# Substitutions at the interface between a nanobody and CobP

The target was the bifunctional adenosylcobalamin biosynthesis protein CobP from Pseudomonadota: MRDLILGGARSGKSRLAERLAAESGLAVSYIATAQAGDGEMGRRIAEHRARRPAHWRTLEEPLALAATLRSEAEAGRCLLVDCLTLWLTNLLLCDDPQRLDGEREALLECLGELPGRIILVSNETGLGVVPLGELSRRYVDEAGWLHQAIAERCERVTFTVAGLPMPLKGEPL

The starting binder was a nanobody (VHH) of 114 residues: QVQLVESGGGLVQAGGSLRLSCAASGSDSEIHRMGWYRQAPGKQRELVAAIYSSGNIYYADSVKGRFTLSRDNAKNTVYLQMNSLKPEDTAVYYCNVQGPRSYWGQGTQVTVSS

In silico complex, binder last:
């Protein structure tokens, strides 16, 4: 089962994804893509860690997402990726479009191949420290194409607005 | 739903120039980045240059200052002007279109003799 959960800042998308993972009855691996490197992002990372169940396995992987999914996936496990937005931003900041192409392709392959459950969270989480003009335009384009490609490979896509889930594809939550 | 027609390539002496062309046809909604990859014998494919729908252009460090990518938006065609060619530039060059899906040309050989 593959879920994509989309929403804006403060839409409740991460809380919805966490609830869905908890209700799965599976062992959960939480894969954090945020980089602890600036004050605001570091504070948000700490707030998210404090909120999660202590028994969840937490991995920090800002770049090599597909490799991490392959190493963690198993039939009795739910992988929760939070989030694709920061993951894509991390790759754009590397200024290596070839790596971005490779990581995107590997992720899309993973979604069709891996055992267990995968929940993907995406949207802008507020990078108030580093939006550059040209980088922001590339981000918007790359995120839009990534979301379309992932949505094609997910059985369920949910959009969150004001803490409420709106089904875009598959069965309502 | 995107077809790519490549042209250009060939044999050239070191220091020479070549110009590659790639025309994309089909659904414009699938054409968000156009550019060139290359693959030398025994090596992995590498991104050489790409132009985004925003107008931003990427160049690999190995070709900066020698290669120029340009686009004719009316024709959905990109051109790669390759100047000051080196034997290390010898490869098959592939036109690439990126978007929700990736499309590839058949490839054109560029050979730079010393």
């Amino acid at each position: 089962m593959r879920d994509l959960i989309l929403g804006g800042a403060r839409s409740g998308k991460s809380r919805l994804a966490e609830r869905l993972a908890a209700e799965s009855g599976l062992a959960v691996s939480y894969i954090a893509t945020a980089q602890a490197g600036d004050g605001e992002m570091g504070r948000r990372i700490a707030e998210h860690r404090a909120r999660r169940p202590a028994h969840w396995r937490t991995l920090e992987e800002p770049l090599a997402l597909a490799a991490t999914l392959r190493s963690e996936a198993e039939a009795g496990r739910c992988l929760l990726v939070d989030c694709l937005t920061l993951w894509l931003t991390n790759l754009l900041l590397c200024d290596d479009p070839q790596r971005l192409d490779g990581e995107r392709e590997a992720l899309l392959e993973c979604l069709g191949e891996l055992p267990g459950r995968i929940i993907l969270v995406s949207n802008e989480t507020g990078l108030g420290v580093v939006p550059l003009g040209e980088l922001s335009r590339r981000y918007v384009d790359e995120a839009g194409w990534l979301h379309q490609a992932i949505a094609e490979r997910c059985e369920r896509v949910t959009f969150t607005v004001a803490g409420l889930p709106m089904p875009l594809k598959g069965e309502p939550l | 739903q995107v077809q790519l027609v490549e042209s250009g390539g060939g044999l050239v002496q070191a220091g020479g120039s070549l110009r590659l062309s790639c025309a994309a046809s089909g659904s414009d909604s699938e054409i968000h980045r156009m550019g060139w990859y290359r693959q030398a014998p025994g090596k992995q494919r590498e991104l050489v240059a790409a132009i985004y729908s925003s107008g931003n252009i990427y160049y690999a460090d190995s070709v900066k200052g020698r290669f120029t990518l340009s686009r004719d938006n009316a024709k959905n065609t990109v051109y790669l002007q390759m100047n000051s060619l080196k034997p290390e530039d010898t490869a098959v060059y592939y036109c690439n279109v990126q978007g929700p899906r990736s499309y590839w040309g058949q490839g054109t050989q560029v050979t730079v003799s010393s």

The site was a helical surface of CobP on which acidic residues, including Asp101, Glu134, Glu142 and Glu152, lay alongside the basic Arg104 and Arg138 and the rings of Pro97 and Trp145. Residues were numbered sequentially along each chain, without an antibody numbering scheme. Nothing was measured experimentally; all structures and effects on binding were computed predictions.

In the starting model, His32 of the binder's CDR1 rested on target Trp145, and Arg33 formed a salt bridge with target Asp101. From CDR2, Asn56 lay against target Glu134 and Tyr58 against target Pro97. In CDR3, Gln98 hydrogen-bonded to target Arg104, Pro100 covered target Trp145 and Gln148, and Arg101 paired with target Glu152. The framework also took part: Tyr37 hydrogen-bonded to target Asp101, Arg45 and Leu47 made backbone hydrogen bonds with target Gln98, and Leu47 sat against target Pro97 and Gln98.

Each design was made from, and compared with, the best sequence available at that point, termed the template. All substitutions were in the binder.

## Ser53→Asn

With Ser53→Asn in CDR2, the design was expected to bind about as well as the template. Serine had only grazed target Asp141, and asparagine made no consistent contact with CobP. Exchanging one polar side chain for another apparently gained and lost little, and the template was kept.

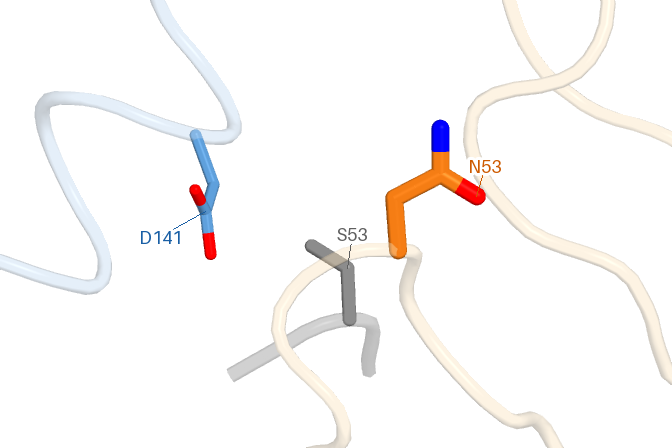
Ser53→Asn beside target Asp141, with the old side chain in gray, the new one in orange and the target in blue. In every panel, a dashed line is a polar contact in that particular model; the text goes by what most predictions agree on, which may be fewer bonds.

## Tyr52→Asp

The design carrying Tyr52→Asp in CDR2 was expected to be a much weaker binder. Tyrosine had made only marginal contact with target Pro97 and Glu142, yet the variant could not be placed reliably on CobP. Those contacts hardly explained so large an effect, although removing an aromatic ring and bringing a carboxylate near target Glu142 may both have contributed.

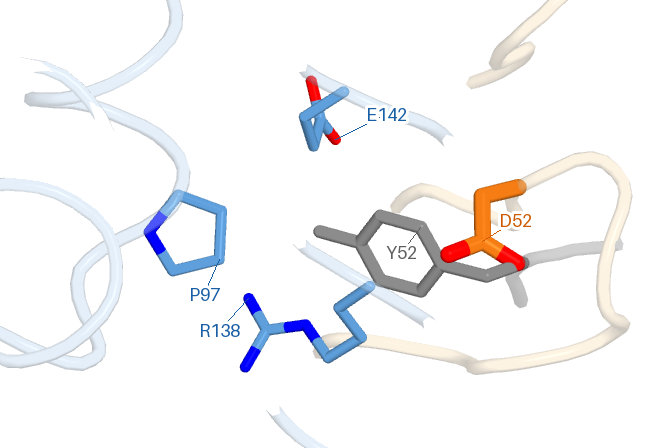
Tyr52→Asp with target Pro97, Arg138 and Glu142.

## Gln98→Val

Gln98→Val in CDR3 was expected to give a weaker binder. Glutamine had hydrogen-bonded to target Arg104, which the shorter, nonpolar valine scarcely reached. Elsewhere, binder Pro100 lost its packing against target Gln148, and binder Arg101 came close to the similarly charged target Arg153. The cost therefore seemed to extend along the loop, and the starting sequence remained the template.

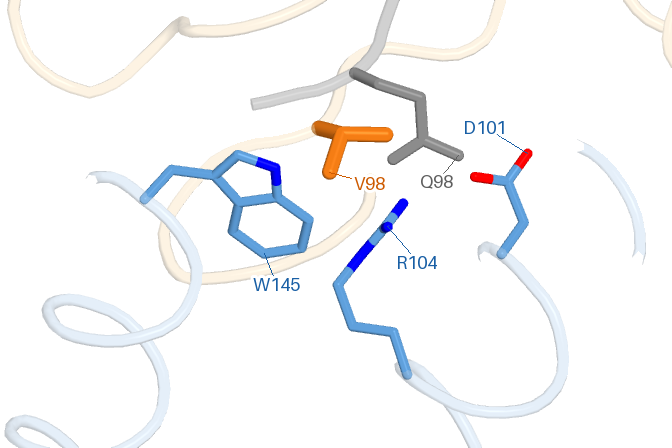
Gln98→Val with target Asp101, Arg104 and Trp145.

## Gln98→Arg/Pro100→Ala

The CDR3 design Gln98→Arg/Pro100→Ala was expected to be a stronger binder. In place of glutamine's hydrogen bond to target Arg104, Arg98 formed salt bridges with target Asp101 and Glu142 and lay against target Trp145. Its positive charge was close to that of Arg104, but the neighbouring carboxylates plausibly offset the repulsion.

Ala100 preserved the packing against target Trp145 and Gln148 and added a backbone hydrogen bond with target Arg104, perhaps because removing the proline ring let the main chain adjust. Neither substitution was tested alone, so the gain belonged to the pair. Both were carried into the new template.

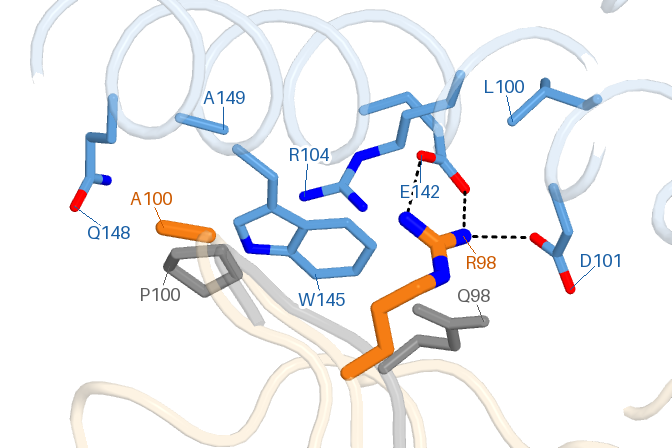
Gln98→Arg/Pro100→Ala with target residues including Asp101, Arg104, Glu142, Trp145 and Gln148.

## Tyr52→Arg/Arg98→Ser

A much weaker binder was expected from Tyr52→Arg/Arg98→Ser. In the new template, Tyr52 hydrogen-bonded to target Arg138, while Arg98 bridged target Asp101 and Glu142; the variant had no dependable binding mode. Serine lacked the charge and reach for those salt bridges, and arginine at position 52 may have been repelled by Arg138. The effects could not be separated.

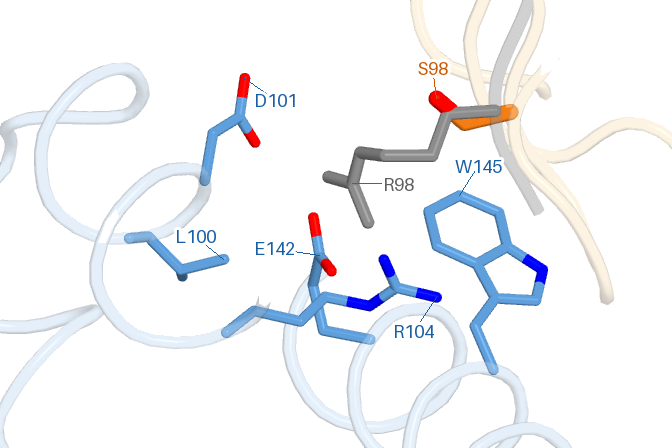
Arg98→Ser, with the variant superposed on the template's pose, near target Asp101, Arg104, Glu142 and Trp145.

## Arg33→Asn

Arg33→Asn in CDR1 was expected to weaken binding greatly. Arginine had paired with target Asp101 and lain against target Trp145. The variant adopted a different pose, in which Asn33 hydrogen-bonded to the backbone of target Ser71, outside the original site. This shift suggested that the long, charged side chain had helped to position the nanobody.

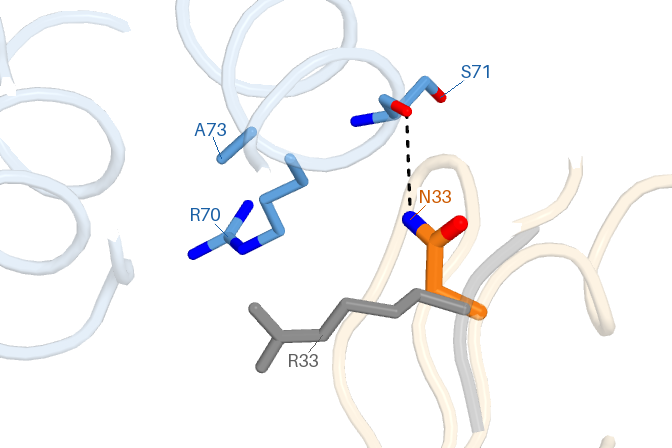
Arg33→Asn, with the template superposed on the variant's pose, near target Arg70, Ser71 and Ala73.

## Tyr58→Met

Introducing Tyr58→Met into CDR2 produced a design expected to be a far weaker binder. The tyrosine had rested on target Pro97, whereas no trustworthy complex emerged with methionine. Aromatic rings often stack favourably against proline, and a flexible side chain, though hydrophobic, may have been unable to replace that flat surface.

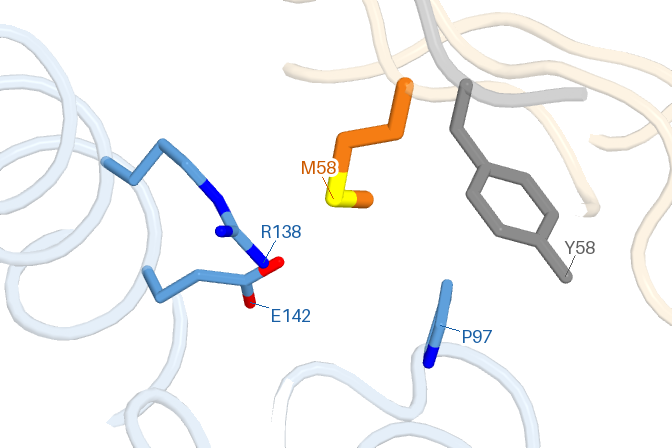
Tyr58→Met with target Pro97, Arg138 and Glu142.

## Arg33→Gln

The Arg33→Gln design was expected to be a much weaker binder. Its placement on CobP was uncertain, so nothing could be identified as replacing arginine's contacts with target Asp101 and Trp145. Glutamine is longer than asparagine but equally uncharged, and together these designs implied that a neutral amide could not stand in for arginine here.

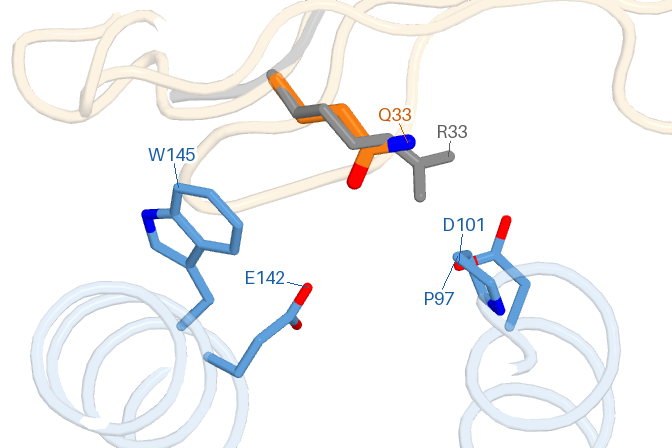
Arg33→Gln, with the variant superposed on the template's pose, near target Pro97, Asp101, Glu142 and Trp145.

## Tyr58→Val/Arg98→Trp

Combining Tyr58→Val/Arg98→Trp was expected to yield a far weaker binder, and the model settled on no reliable arrangement. Valine removed the aromatic ring that had met target Pro97. Tryptophan could in principle have packed near target Trp145, as Arg98 had, but carried no charge to pair with target Asp101 and Glu142. Either substitution might have caused the loss.

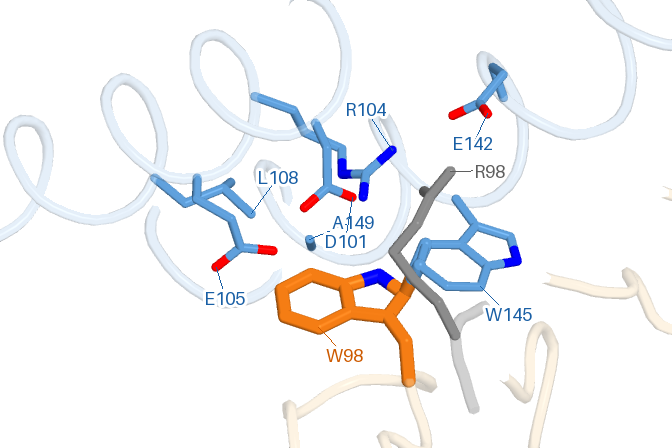
Arg98→Trp with target residues including Asp101, Arg104, Glu142 and Trp145.

## Tyr52→Leu/Asn56→Asp

For the CDR2 pair Tyr52→Leu/Asn56→Asp, binding was expected to be much weaker. In the template, Tyr52 hydrogen-bonded to target Arg138, and Asn56 both touched and hydrogen-bonded to target Glu134. The variant's contacts could not be established. Leucine's side chain cannot hydrogen-bond, however, and aspartate would have faced another carboxylate, so each offered a plausible explanation.

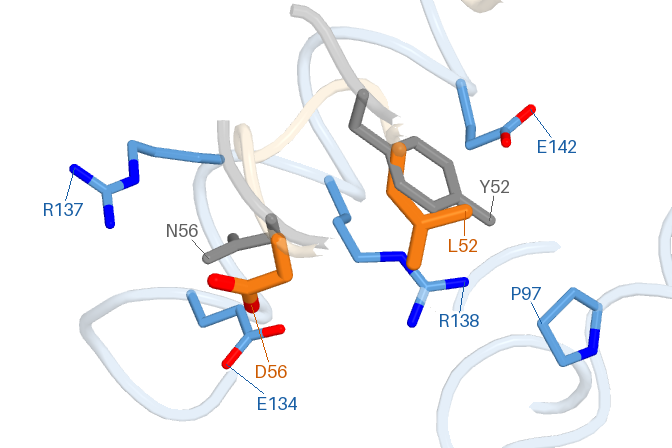
Tyr52→Leu/Asn56→Asp, with the variant superposed on the template's pose, near target Pro97, Glu134, Arg137, Arg138 and Glu142.

## Ser53→Asp/Arg101→Pro

With Ser53→Asp/Arg101→Pro, spanning CDR2 and CDR3, the nanobody was expected to be a far weaker binder, and its orientation was unresolved. Aspartate introduced negative charge where serine had brushed target Asp141. Proline removed the charge that had paired with target Glu152 and may also have constrained CDR3. Their individual contributions remained unknown.

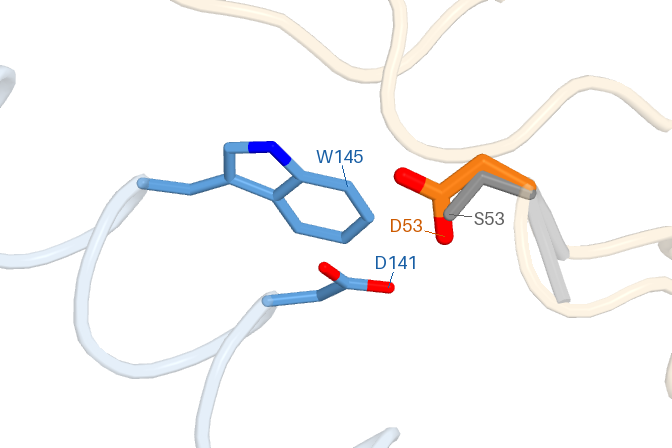
Ser53→Asp, with the variant superposed on the template's pose, near target Asp141 and Trp145.

## Arg98→Asp/Ala100→Val

Arg98→Asp/Ala100→Val in CDR3 was expected to make a much weaker binder, for which no credible complex was obtained. Reversing the charge at position 98 probably turned attraction to target Asp101 and Glu142 into repulsion. The branched valine may also have crowded the space that alanine occupied beside target Arg104, Trp145 and Gln148, but this was not tested separately.

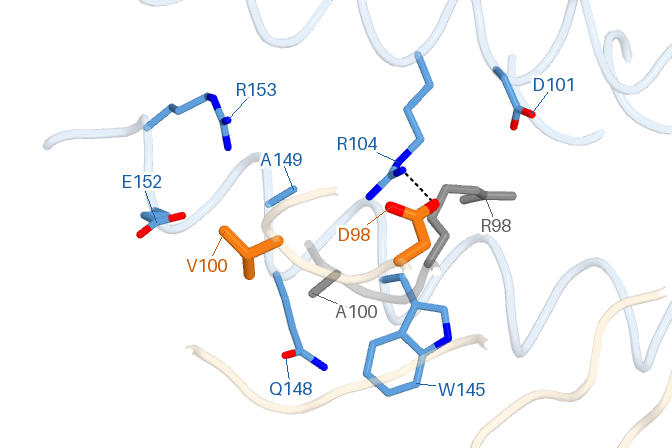
Arg98→Asp/Ala100→Val with target residues including Asp101, Arg104, Trp145 and Gln148.

## Ser53→Pro

With Ser53→Pro in CDR2, the design was expected to be a stronger binder. Whereas serine had only skimmed target Asp141, proline packed against target Trp145. Its compact, nonpolar ring probably suited the indole surface, providing a contact that asparagine had not made in the starting background, and it may also have stiffened the loop. The substitution joined Arg98 and Ala100 in the template.

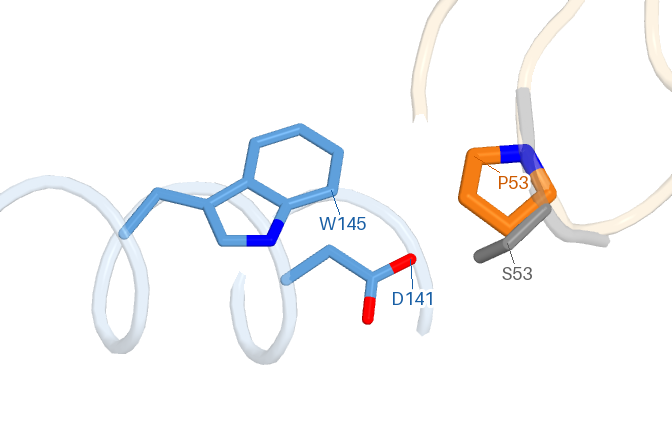
Ser53→Pro with target Asp141 and Trp145.

## Arg33→Phe/Tyr52→Leu

The design bearing Arg33→Phe/Tyr52→Leu was expected to be a far weaker binder and could not be positioned with confidence. Phenylalanine might have retained contact with target Trp145, but could not reproduce the salt bridge to target Asp101. Leucine lacked the ring and hydroxyl of Tyr52, which in this template both lay against and hydrogen-bonded to target Arg138. Either loss could have mattered.

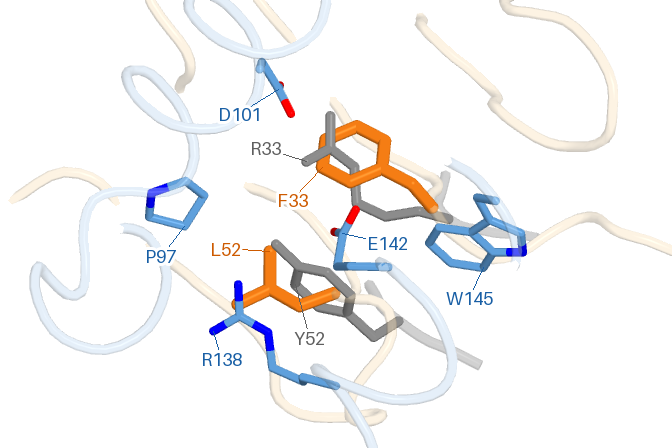
Arg33→Phe/Tyr52→Leu, with the variant superposed on the template's pose, near target Pro97, Asp101, Arg138, Glu142 and Trp145.

## Pro53→Leu/Arg101→Lys

Much weaker binding was expected with Pro53→Leu/Arg101→Lys, and the template was retained. Pro53 had met target Trp145 and Arg101 had paired with target Glu152, but the variant's interface was undefined. Because the substitutions preserved nonpolar character and positive charge, respectively, the result hinted that shape mattered, whether that of the proline ring, the guanidinium group or both.

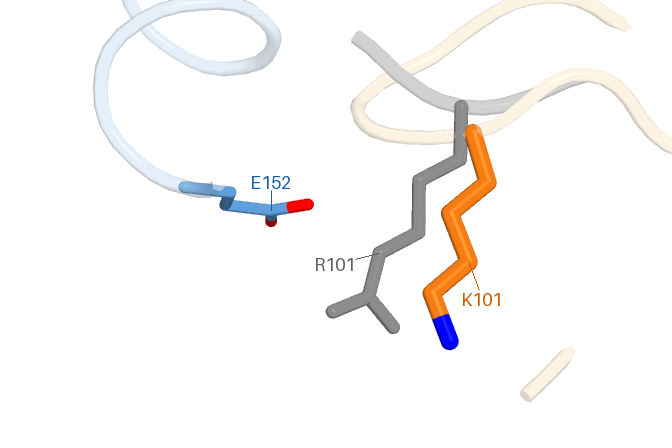
Arg101→Lys, with the variant superposed on the template's pose, near target Glu152.

## Ser53→Pro/Gln98→Arg/Pro100→Ala

The best design overall carried Ser53→Pro/Gln98→Arg/Pro100→Ala: QVQLVESGGGLVQAGGSLRLSCAASGSDSEIHRMGWYRQAPGKQRELVAAIYPSGNIYYADSVKGRFTLSRDNAKNTVYLQMNSLKPEDTAVYYCNVRGARSYWGQGTQVTVSS

It was expected to be a much stronger binder than the starting nanobody, and its interface was predicted with confidence.

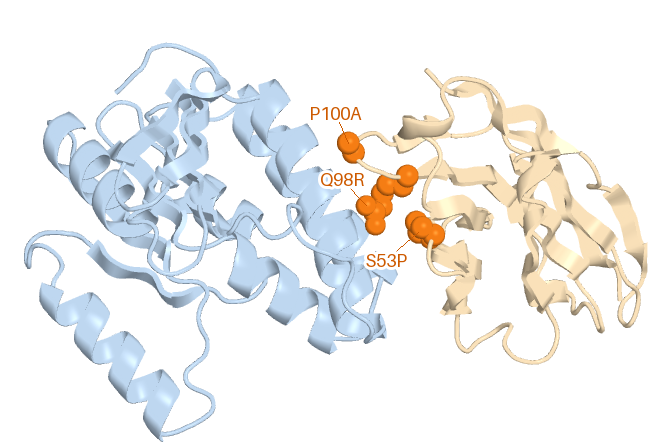
The whole final complex, with CobP in pale blue, the binder in pale orange and the side chains of Ser53→Pro/Gln98→Arg/Pro100→Ala as orange spheres.

The predictions favoured arginine at binder positions 33 and 98, both facing target Asp101, with Arg98 also reaching target Glu142. Binder Arg101 paired with target Glu152, although its importance was never isolated. Around target Trp145, they favoured compact nonpolar residues: Pro53 and, as part of a pair, Ala100. Binder Gly99 and Ala100 engaged target Arg104 through backbone hydrogen bonds.

In CDR2, the preferred residues were tyrosine at position 52 against target Arg138, tyrosine at 58 against target Pro97 and, less certainly, neutral asparagine at 56 beside target Glu134. Binder His32, Tyr37 and Leu47 also contacted CobP but were never varied. The predictions argued against neutralising the arginines, removing either CDR2 tyrosine at the interface, or placing aspartate near the target's carboxylates.